Client: The target is tryptophan 2,3-dioxygenase.

Target sequence: MTLSYGSYLKVDELLDLQQPLSQPRHHDEMLFIIIHQVYELWFKQLLHEVDATMAALDRDDLLRVAKHFRRIHAIQRLLEQQVDILETMTPQEFNQFRDNLNPASGFQSVQFRELEFACGVRRTDLMRRIELGDAQRARLERRSNEPSLYDQVKSLLARRGFAVATSEELVESYRQIYTNESQNYDLYLLLEDLIEFDERFLLWRGRHVRMVERMIGQKIGTGGSPGARYLESTLAHRFFPELWDVRTYLGSGAYA

Starting minibinder: GDDDDDDAAAGAFVAYFFEDEIIEFMVDNGVSDEEFDEFMSNWKSNAKTKNYKELLKIIEKLLS

Predicted complex (target, then binder):
């Protein structure tokens, strides 16, 4: 059998995976299926790149790390933009096929949680409170037993002679890297890639909350309600919180 | 009426797309295990029985 575009990519199998349930068939169900499958494929790719990034950090190969982050950031921008596509479907249109999806919910994306675990946001409080299938739990537990991206960054800094034992030490170490960037230019660039990664993740999470507000407005309180703003603020878990904290101490010579 | 249909549609939308954020909100704001279990049981029951208007109301109450 000669390798072709279709056989290599399994195009026929891939295009058979969209199996709407609505009867009579609802037009928007296909979009719903495709957008979620595309998200899962991009989460798979993000995990692949984050794993490669951690391996490169373990080898002190910061040029390779920078290359991985360039791709990671491009994918993150795409994930944010895909929310625009979901917004073309109204709640009334979704409701035409929603009943066929019971009891499924969006919370069941294990790859999304796995990405958080791999990067160091390990919501074991959530794992304790929710039901996970055995395979889903095993994926998250494996990540919990491995060094995270956050751990790998700290380990790299420690190998370079920076103090990382406490958050306060880590903030000061970041400040030193930024203040002396010409002497630590590779680490400076790493830190900029990490904060971009955090910002892109936060923007994507925030975009999702704003989609809900746009779609249902005042039905969960007032439009722009205190609860919705409060919800958005509490979803702002940062993978590298000390990188945000250090910004207060960076500036002109007034603080030097 | 039309308001009832709109509320049901909104509830159906939120039940699918917002559950993750609601769960994280409760955990991050220190909701007790008992309160969490009660809320989630009520959420899932209303979603399964297609009582999307009631689902919307319980979310509004949580966020108020």
């Amino acid at each position: 059998m000669t390798l072709s575009y279709g056989s290599y990519l399994k195009v026929d199998e891939l295009l058979d995976l969209q199996q709407p349930l609505s009867q009579p068939r609802h037009h928007d169900e296909m979009l719903f299926i495709i957008i979620h499958q595309v998200y899962e494929l991009w989460f798979k790719q993000l995990l692949h790149e984050v794993d490669a990034t951690m391996a490169a950090l373990d080898r002190d190969d910061l040029l390779r790390v920078a290359k991985h982050f360039r791709r990671i950031h491009a994918i993150q921008r795409l994930l944010e933009q895909q929310v625009d596509i979901l917004e073309t479907m109204t709640p009334q249109e979704f409701n035409q096929f929603r009943d066929n999806l019971n009891p499924a919910s969006g919370f069941q994306s294990v790859q999304f949680r796995e990405l958080e675990f791999a990067c160091g946001v390990r919501r074991t409080d959530l794992m304790r409170r929710i039901e996970l299938g055995d395979a889903q739990r095993a994926r998250l537990e494996r990540r919990s037993n491995e060094p995270s991206l956050y751990d790998q960054v700290k380990s790299l800094l420690a190998r370079r002679g920076f103090a990382v034992a406490t958050s306060e030490e880590l903030v000061e170490s970041y400040r030193q890297i930024y203040t002396n960037e010409s002497q630590n230019y590779d680490l400076y660039l790493l830190l900029e890639d990490l904060i971009e990664f955090d910002e892109r993740f936060l923007l994507w999470r925030g975009r999702h909350v704003r989609m809900v507000e746009r779609m249902i407005g005042q039905k969960i309180g007032t439009g722009g309600s205190p609860g919705a703003r409060y919800l958005e603020s509490t979803l702002a878990h940062r993978f590298f919180p000390e990188l945000w904290d250090v910004r207060t101490y960076l500036g002109s010579g007034a603080y030097a | 009426g039309d308001d009832d249909d709109d509320d049901a549609a909104a509830g159906a939308f939120v039940a699918y797309f917002f559950e993750d954020e609601i769960i994280e909100f409760m955990v991050d704001n220190g909701v007790s295990d008992e309160e969490f279990d009660e809320f989630m049981s009520n959420w899932k029951s209303n979603a399964k029985t297609k009582n999307y208007k009631e689902l919307l109301k319980i979310i509004e109450k949580l966020l108020s």

Consultant: Every structure and binding outcome discussed here is computed rather than measured.

Client: The first step is D20E. Binder Asp20 lies against target Phe107 and forms a salt bridge with Arg113. What happens?

Consultant: The variant is an equally good predicted binder, so the starting design remains the reference, the best so far. Glu20 keeps the bridge, suggesting that either acid can reach Arg113.

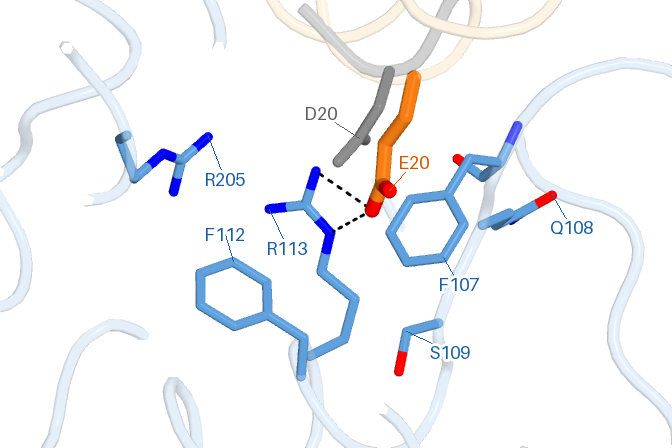
D20E, with the old side chain in gray, the new one in orange, and target residues including Phe107 and Arg113 in blue. Throughout, dashed lines are the polar contacts of just the one model drawn; the text counts only contacts that most of the models share.

Client: What about F13W+Y16W+D20E+K48E? Besides Asp20, this replaces Phe13, which contacts target Pro91, Phe94 and Met211; Tyr16, which contacts Phe32 and hydrogen-bonds to His36; and Lys48, which grazes Asn102.

Consultant: This is a better predicted binder, and all four mutations enter the reference. Trp13 adds target Leu86, Met89 and Thr90, while Trp16 keeps the His36 bond and adds Leu101. Glu20 retains its bridge, and Glu48 has no lasting contact. The larger rings may fill this largely nonpolar region more fully, but no single mutation can take the credit.

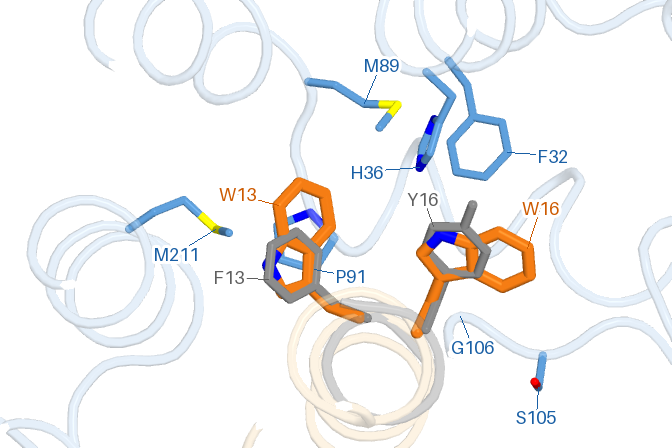
Y16W and F13W with target Phe32, His36, Met89, Pro91 and Met211.

Client: And A12R? Binder Ala12 sits against target Phe94, Asn95 and Arg98.

Consultant: That gives a poorer predicted binder, so alanine stays. Arg12 hydrogen-bonds to target Asn95 and pairs with Asp99, but also brings positive charge close to Arg98. Repulsion or crowding probably outweighs the new bonds.

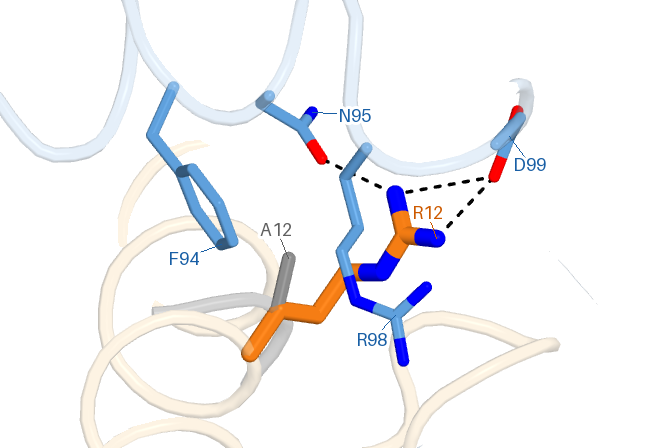
A12R beside target Phe94, Asn95, Arg98 and Asp99.

Client: Binder Ile23 touches target Phe107, Leu126 and Ile130. How does I23V fare?

Consultant: It is neither a better nor a poorer predicted binder, and the reference keeps isoleucine. The shorter valine reaches only Phe107, so the other two contacts seem to contribute little.

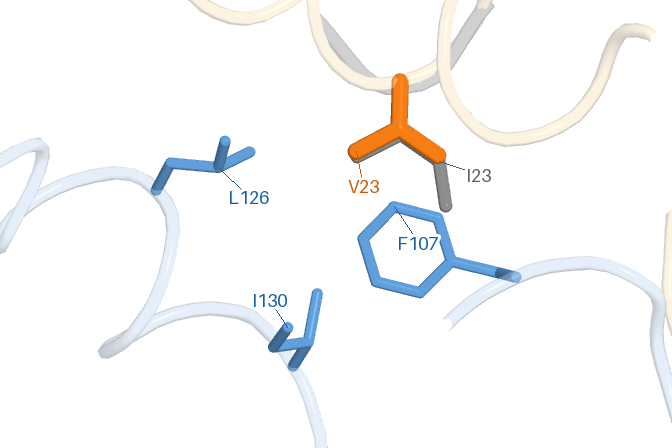
I23V with target Phe107, Leu126 and Ile130.

Client: Next is V27T, where the binder's valine rests on target Asp125 and Leu126.

Consultant: The result is a better predicted binder and becomes the reference. Thr27 keeps both contacts and adds a hydrogen bond to target Arg129. Threonine has nearly valine's shape, so its hydroxyl likely supplies a polar partner without disturbing the fit.

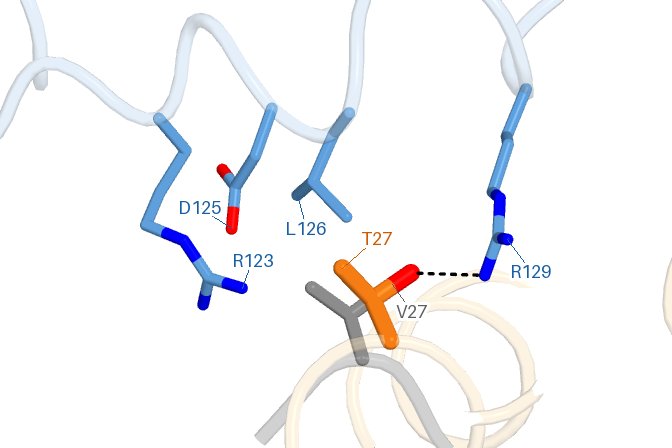
V27T among target Arg123, Asp125, Leu126 and Arg129.

Client: Binder Asp6 hydrogen-bonds to target Gln92. What does D6E do?

Consultant: It yields a comparable predicted binder and is not kept. Glu6 only brushes target Gln92 and Lys219, which suggests the hydrogen bond is dispensable.

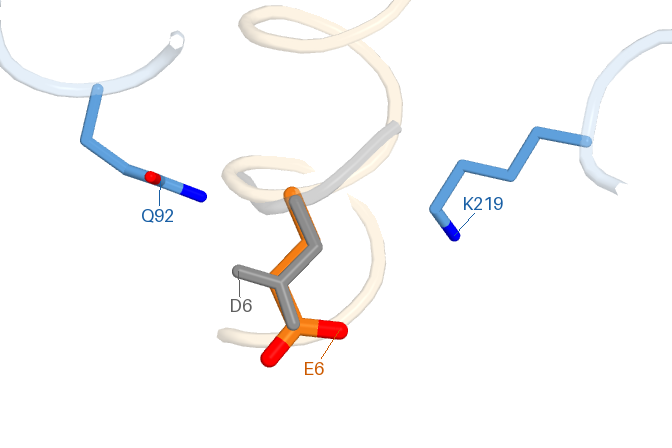
D6E near target Gln92 and Lys219.

Client: F25Y adds a hydroxyl to a binder ring that leans on target Tyr230. Does it matter?

Consultant: As a predicted binder it is about level, so Phe25 stays. The tyrosine still meets Tyr230 and also touches target Gly227, but its hydroxyl apparently finds no useful partner.

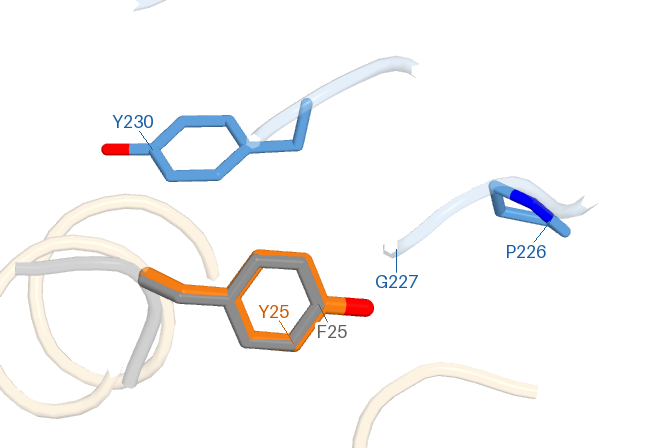
F25Y with target Pro226, Gly227 and Tyr230.

Client: What if D6F replaces the binder's Asp6, and its bond to target Gln92, with a ring?

Consultant: The design is a similar predicted binder, and the reference is unchanged. Phe6 lies against target Gln92 and Lys219. With two acids and an aromatic faring alike, this position looks permissive.

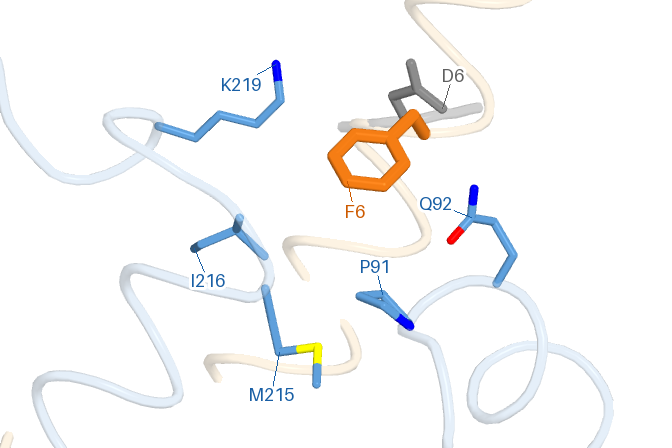
D6F with target Pro91, Gln92 and Lys219.

Client: Now E24Y+F36E+A47Y+E60I. Binder Glu24 pairs with target Arg113, close to the like-charged Glu116. Phe36 contacts target Arg129, the Ala47 backbone bonds to Asn102, and Glu60 touches Ile220.

Consultant: Together they make a poorer predicted binder, and none is kept. Tyr24 hydrogen-bonds to target Arg113 and Glu116, Glu36 pairs with Arg128 and Arg129, Tyr47 reaches Arg98 and Ser105, and Ile60 adds Lys219. However, the salt bridge at position 24 disappears, and binder Ala10 and Trp13 lose target Ile216. Those losses may outweigh the gains, though the responsible mutation is unclear.

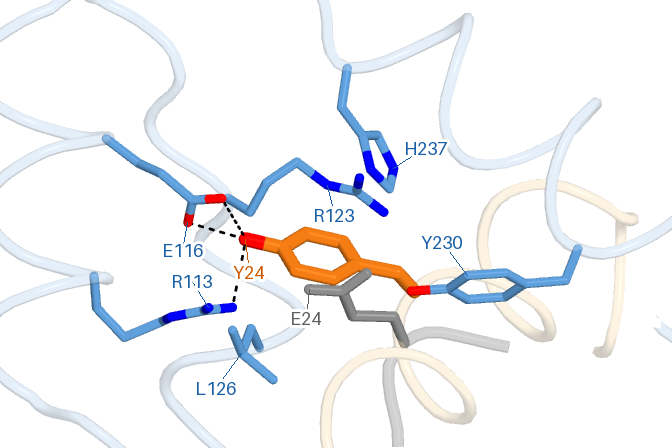
E24Y among target Arg113, Glu116, Arg123, Leu126 and His237.

Client: And E60Q alone, where the binder's glutamate touches target Ile220?

Consultant: This is much the same as a predicted binder, so Glu60 remains. Gln60 keeps Ile220 and hydrogen-bonds to the backbone of target Lys219. Neither that bond nor the lost charge appears decisive.

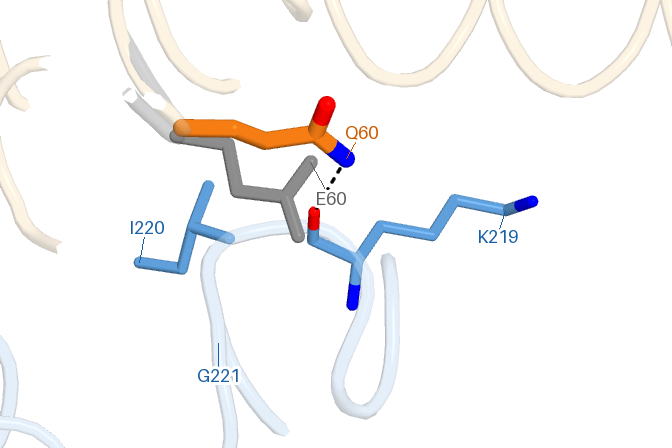
E60Q beside target Lys219, Ile220 and Gly221.

Client: Binder Trp43 makes only glancing contact with target Ser105. What comes of W43Y?

Consultant: An equivalent predicted binder, which leaves tryptophan in place. Tyr43 also just skims Ser105, so both rings are probably too peripheral to matter much.

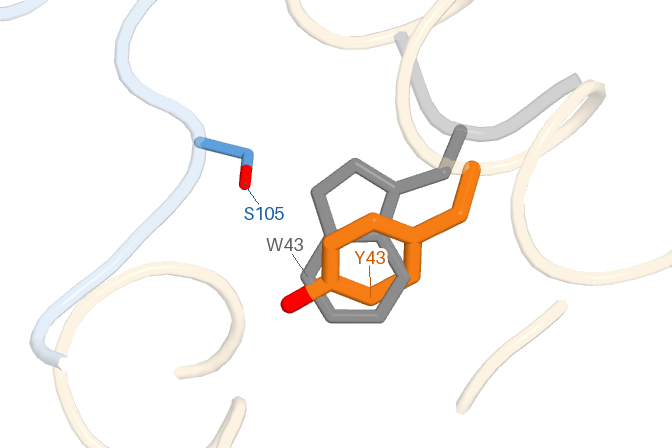
W43Y near target Ser105.

Client: How about F18G? Binder Phe18 sits among target His208, Val209, Val212, Ile220 and Leu231.

Consultant: It is a far poorer predicted binder and is dropped. The Gly18 backbone hydrogen-bonds to target Tyr230, but the ring's packing is gone, and binder Trp13 and Val14 lose target Ile216. Glycine likely leaves a cavity and may also loosen the first helix.

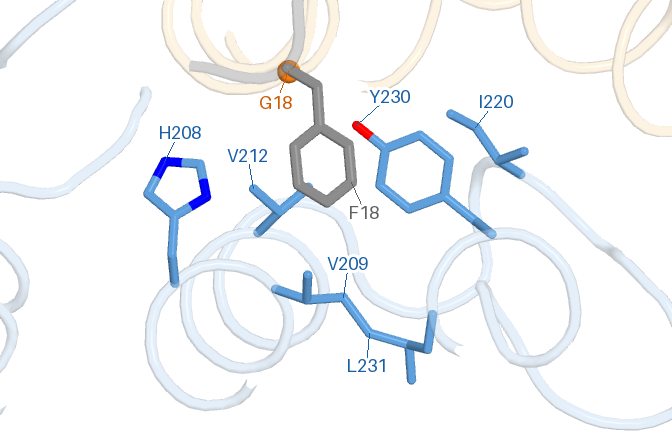
F18G with target His208, Val209, Val212, Ile220, Tyr230 and Leu231.

Client: And F18H, replacing the same phenylalanine in that mostly nonpolar patch?

Consultant: This predicted binder is on a par with the reference, which keeps Phe18. His18 nestles against target His208, Met211 and Val212. Taken with the glycine result, this suggests the site needs filling but accepts a more polar ring.

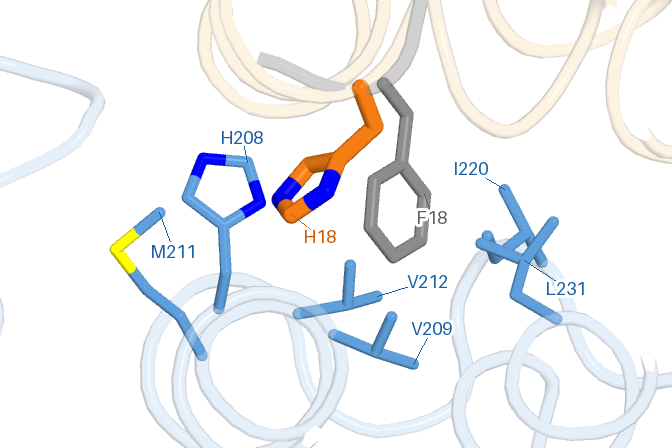
F18H with target His208, Met211 and Val212.

Client: In the third helix, binder Leu63 contacts target Ile220 and Gly227 and shares a backbone hydrogen bond with the latter. What does L63H give?

Consultant: A much poorer predicted binder, so leucine stays. His63 has no persistent target contact, and binder Trp13 and Val14 lose target Ile216. Leucine may act as a nonpolar anchor that also helps seat the first helix.

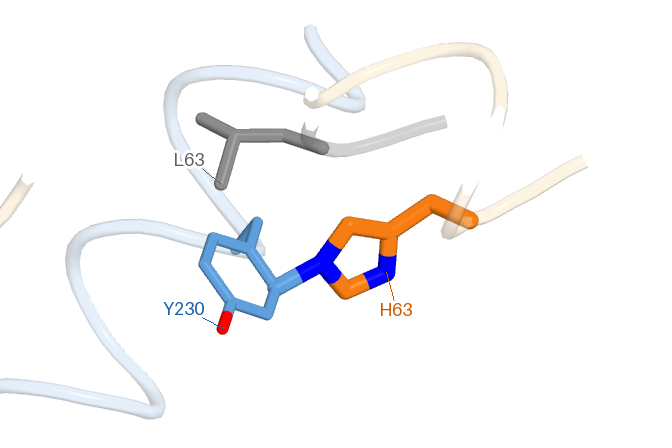
L63H near target Tyr230, with the old binder laid onto the new pose.

Client: Consider A8M+E21L+D37I+E60Q. Binder Ala8 grazes target Asn95, Glu21 hydrogen-bonds to His208, Asp37 pairs with Arg128, and Glu60 touches Ile220.

Consultant: The combination is a far poorer predicted binder and is set aside. Met8 remains marginal, Leu21 trades the His208 bond for contact with target Tyr230, Ile37 loses the bridge, and Gln60 bonds to the Lys219 backbone. E60Q alone is neutral, so the two lost polar interactions are plausible causes, but neither is isolated.

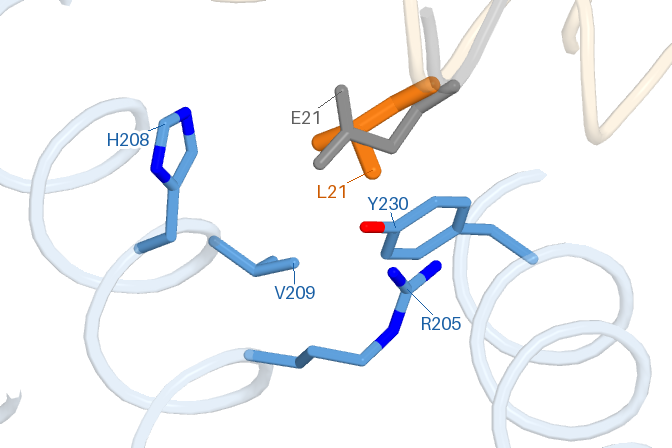
E21L among target Arg205, His208, Val209 and Tyr230.

Client: What about T27W? Binder Thr27 rests on target Asp125 and Leu126 and hydrogen-bonds to Arg129.

Consultant: With tryptophan the design is a poorer predicted binder, so threonine remains. Trp27 touches all three residues but lacks the hydrogen bond. Valine lacks it too, which supports the idea that the hydroxyl matters more than bulk here.

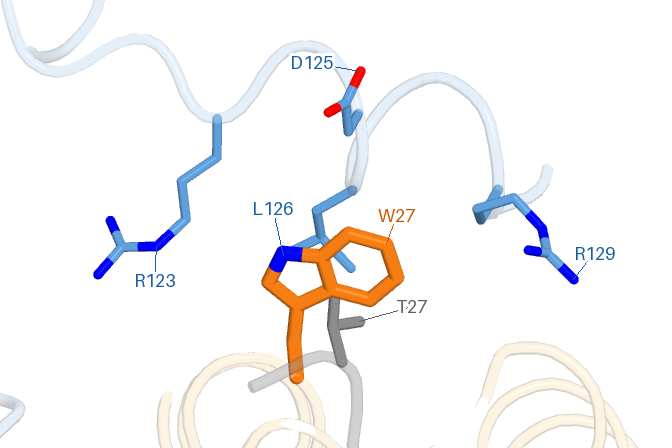
T27W with target Asp125, Leu126 and Arg129.

Client: E19K reverses a charge. Binder Glu19 hydrogen-bonds to target Ser105, Gln108 and the Gly106 backbone. How does that go?

Consultant: It makes a better predicted binder, and Lys19 joins the reference. The lysine keeps the Ser105 bond and contact with Gly106, and forms a salt bridge with target Glu131. That charge pairing is the likely benefit.

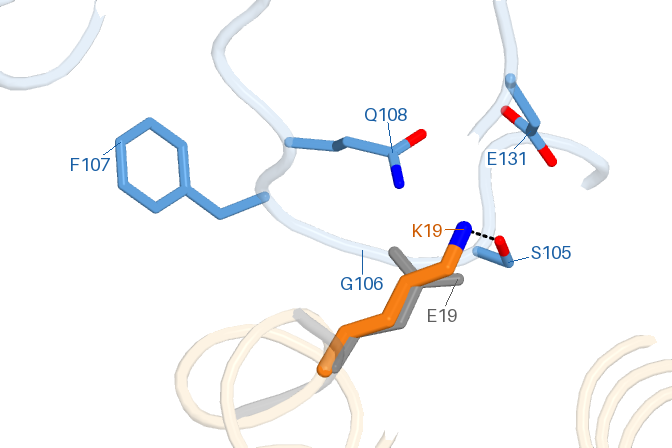
E19K with target Ser105, Gly106, Gln108 and Glu131.

Client: Binder Asp7 forms a salt bridge with target Lys219. What follows from D7A?

Consultant: The variant is about as good a predicted binder, and the reference keeps Asp7. Ala7 makes no stable contact, so the bridge seems to add little, perhaps because water competes for both charges.

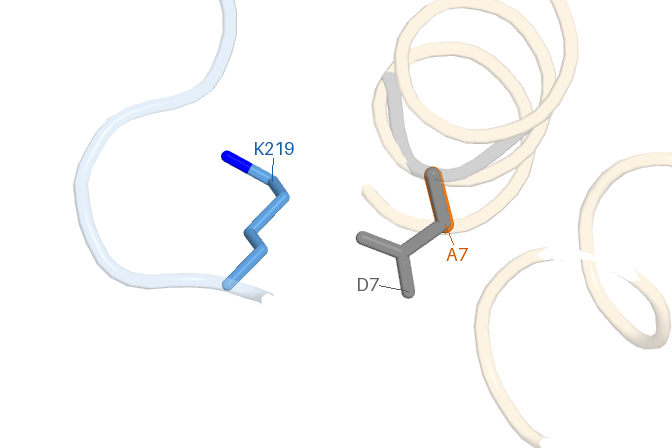
D7A near target Lys219.

Client: Which design comes out best overall?

Consultant: The one carrying F13W+Y16W+E19K+D20E+V27T+K48E. It is a far better predicted binder than the start, with a confidently modelled interface.

Final sequence: GDDDDDDAAAGAWVAWFFKEEIIEFMTDNGVSDEEFDEFMSNWKSNAETKNYKELLKIIEKLLS

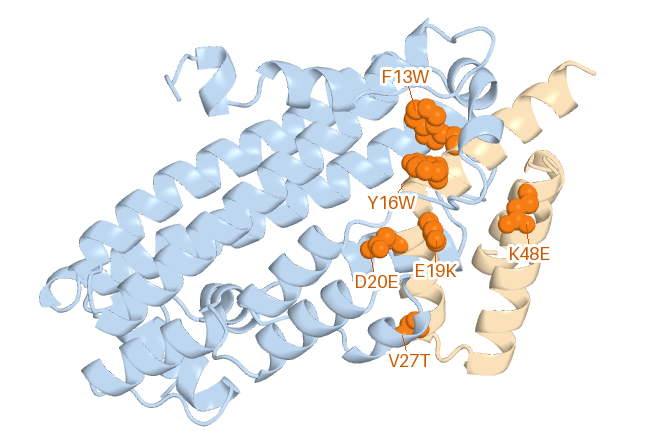
The whole final complex, with the target in pale blue, the binder in pale orange, and side chains that differ from the start as orange spheres.

Client: So what does this target want from a binder?

Consultant: The predictions favor a first helix with an aromatic core. Binder Trp13, Trp16 and Phe17 cover the target surface around Phe32, Leu86, Phe94 and Met211, although the tryptophans are supported only as part of a group of mutations. Position 18 needs a ring against target His208 and Val212, and leucine suits position 63 beside target Ile220.

Around that core, they favor matched polar side chains on the binder: lysine at 19 for target Glu131, either acid at 20 for Arg113, and a small hydroxyl-bearing residue at 27 for Arg129. The acids at 21, 24 and 37 look worth keeping, though that evidence comes from combined mutations. Binder positions 6, 7, 23, 25, 43 and 60 tolerate the single changes tried.

The predictions argue against arginine at 12 beside target Arg98, glycine at 18, tryptophan at 27 and histidine at 63. Extra contacts alone do not make a better predicted binder, particularly when the core loses packing in exchange.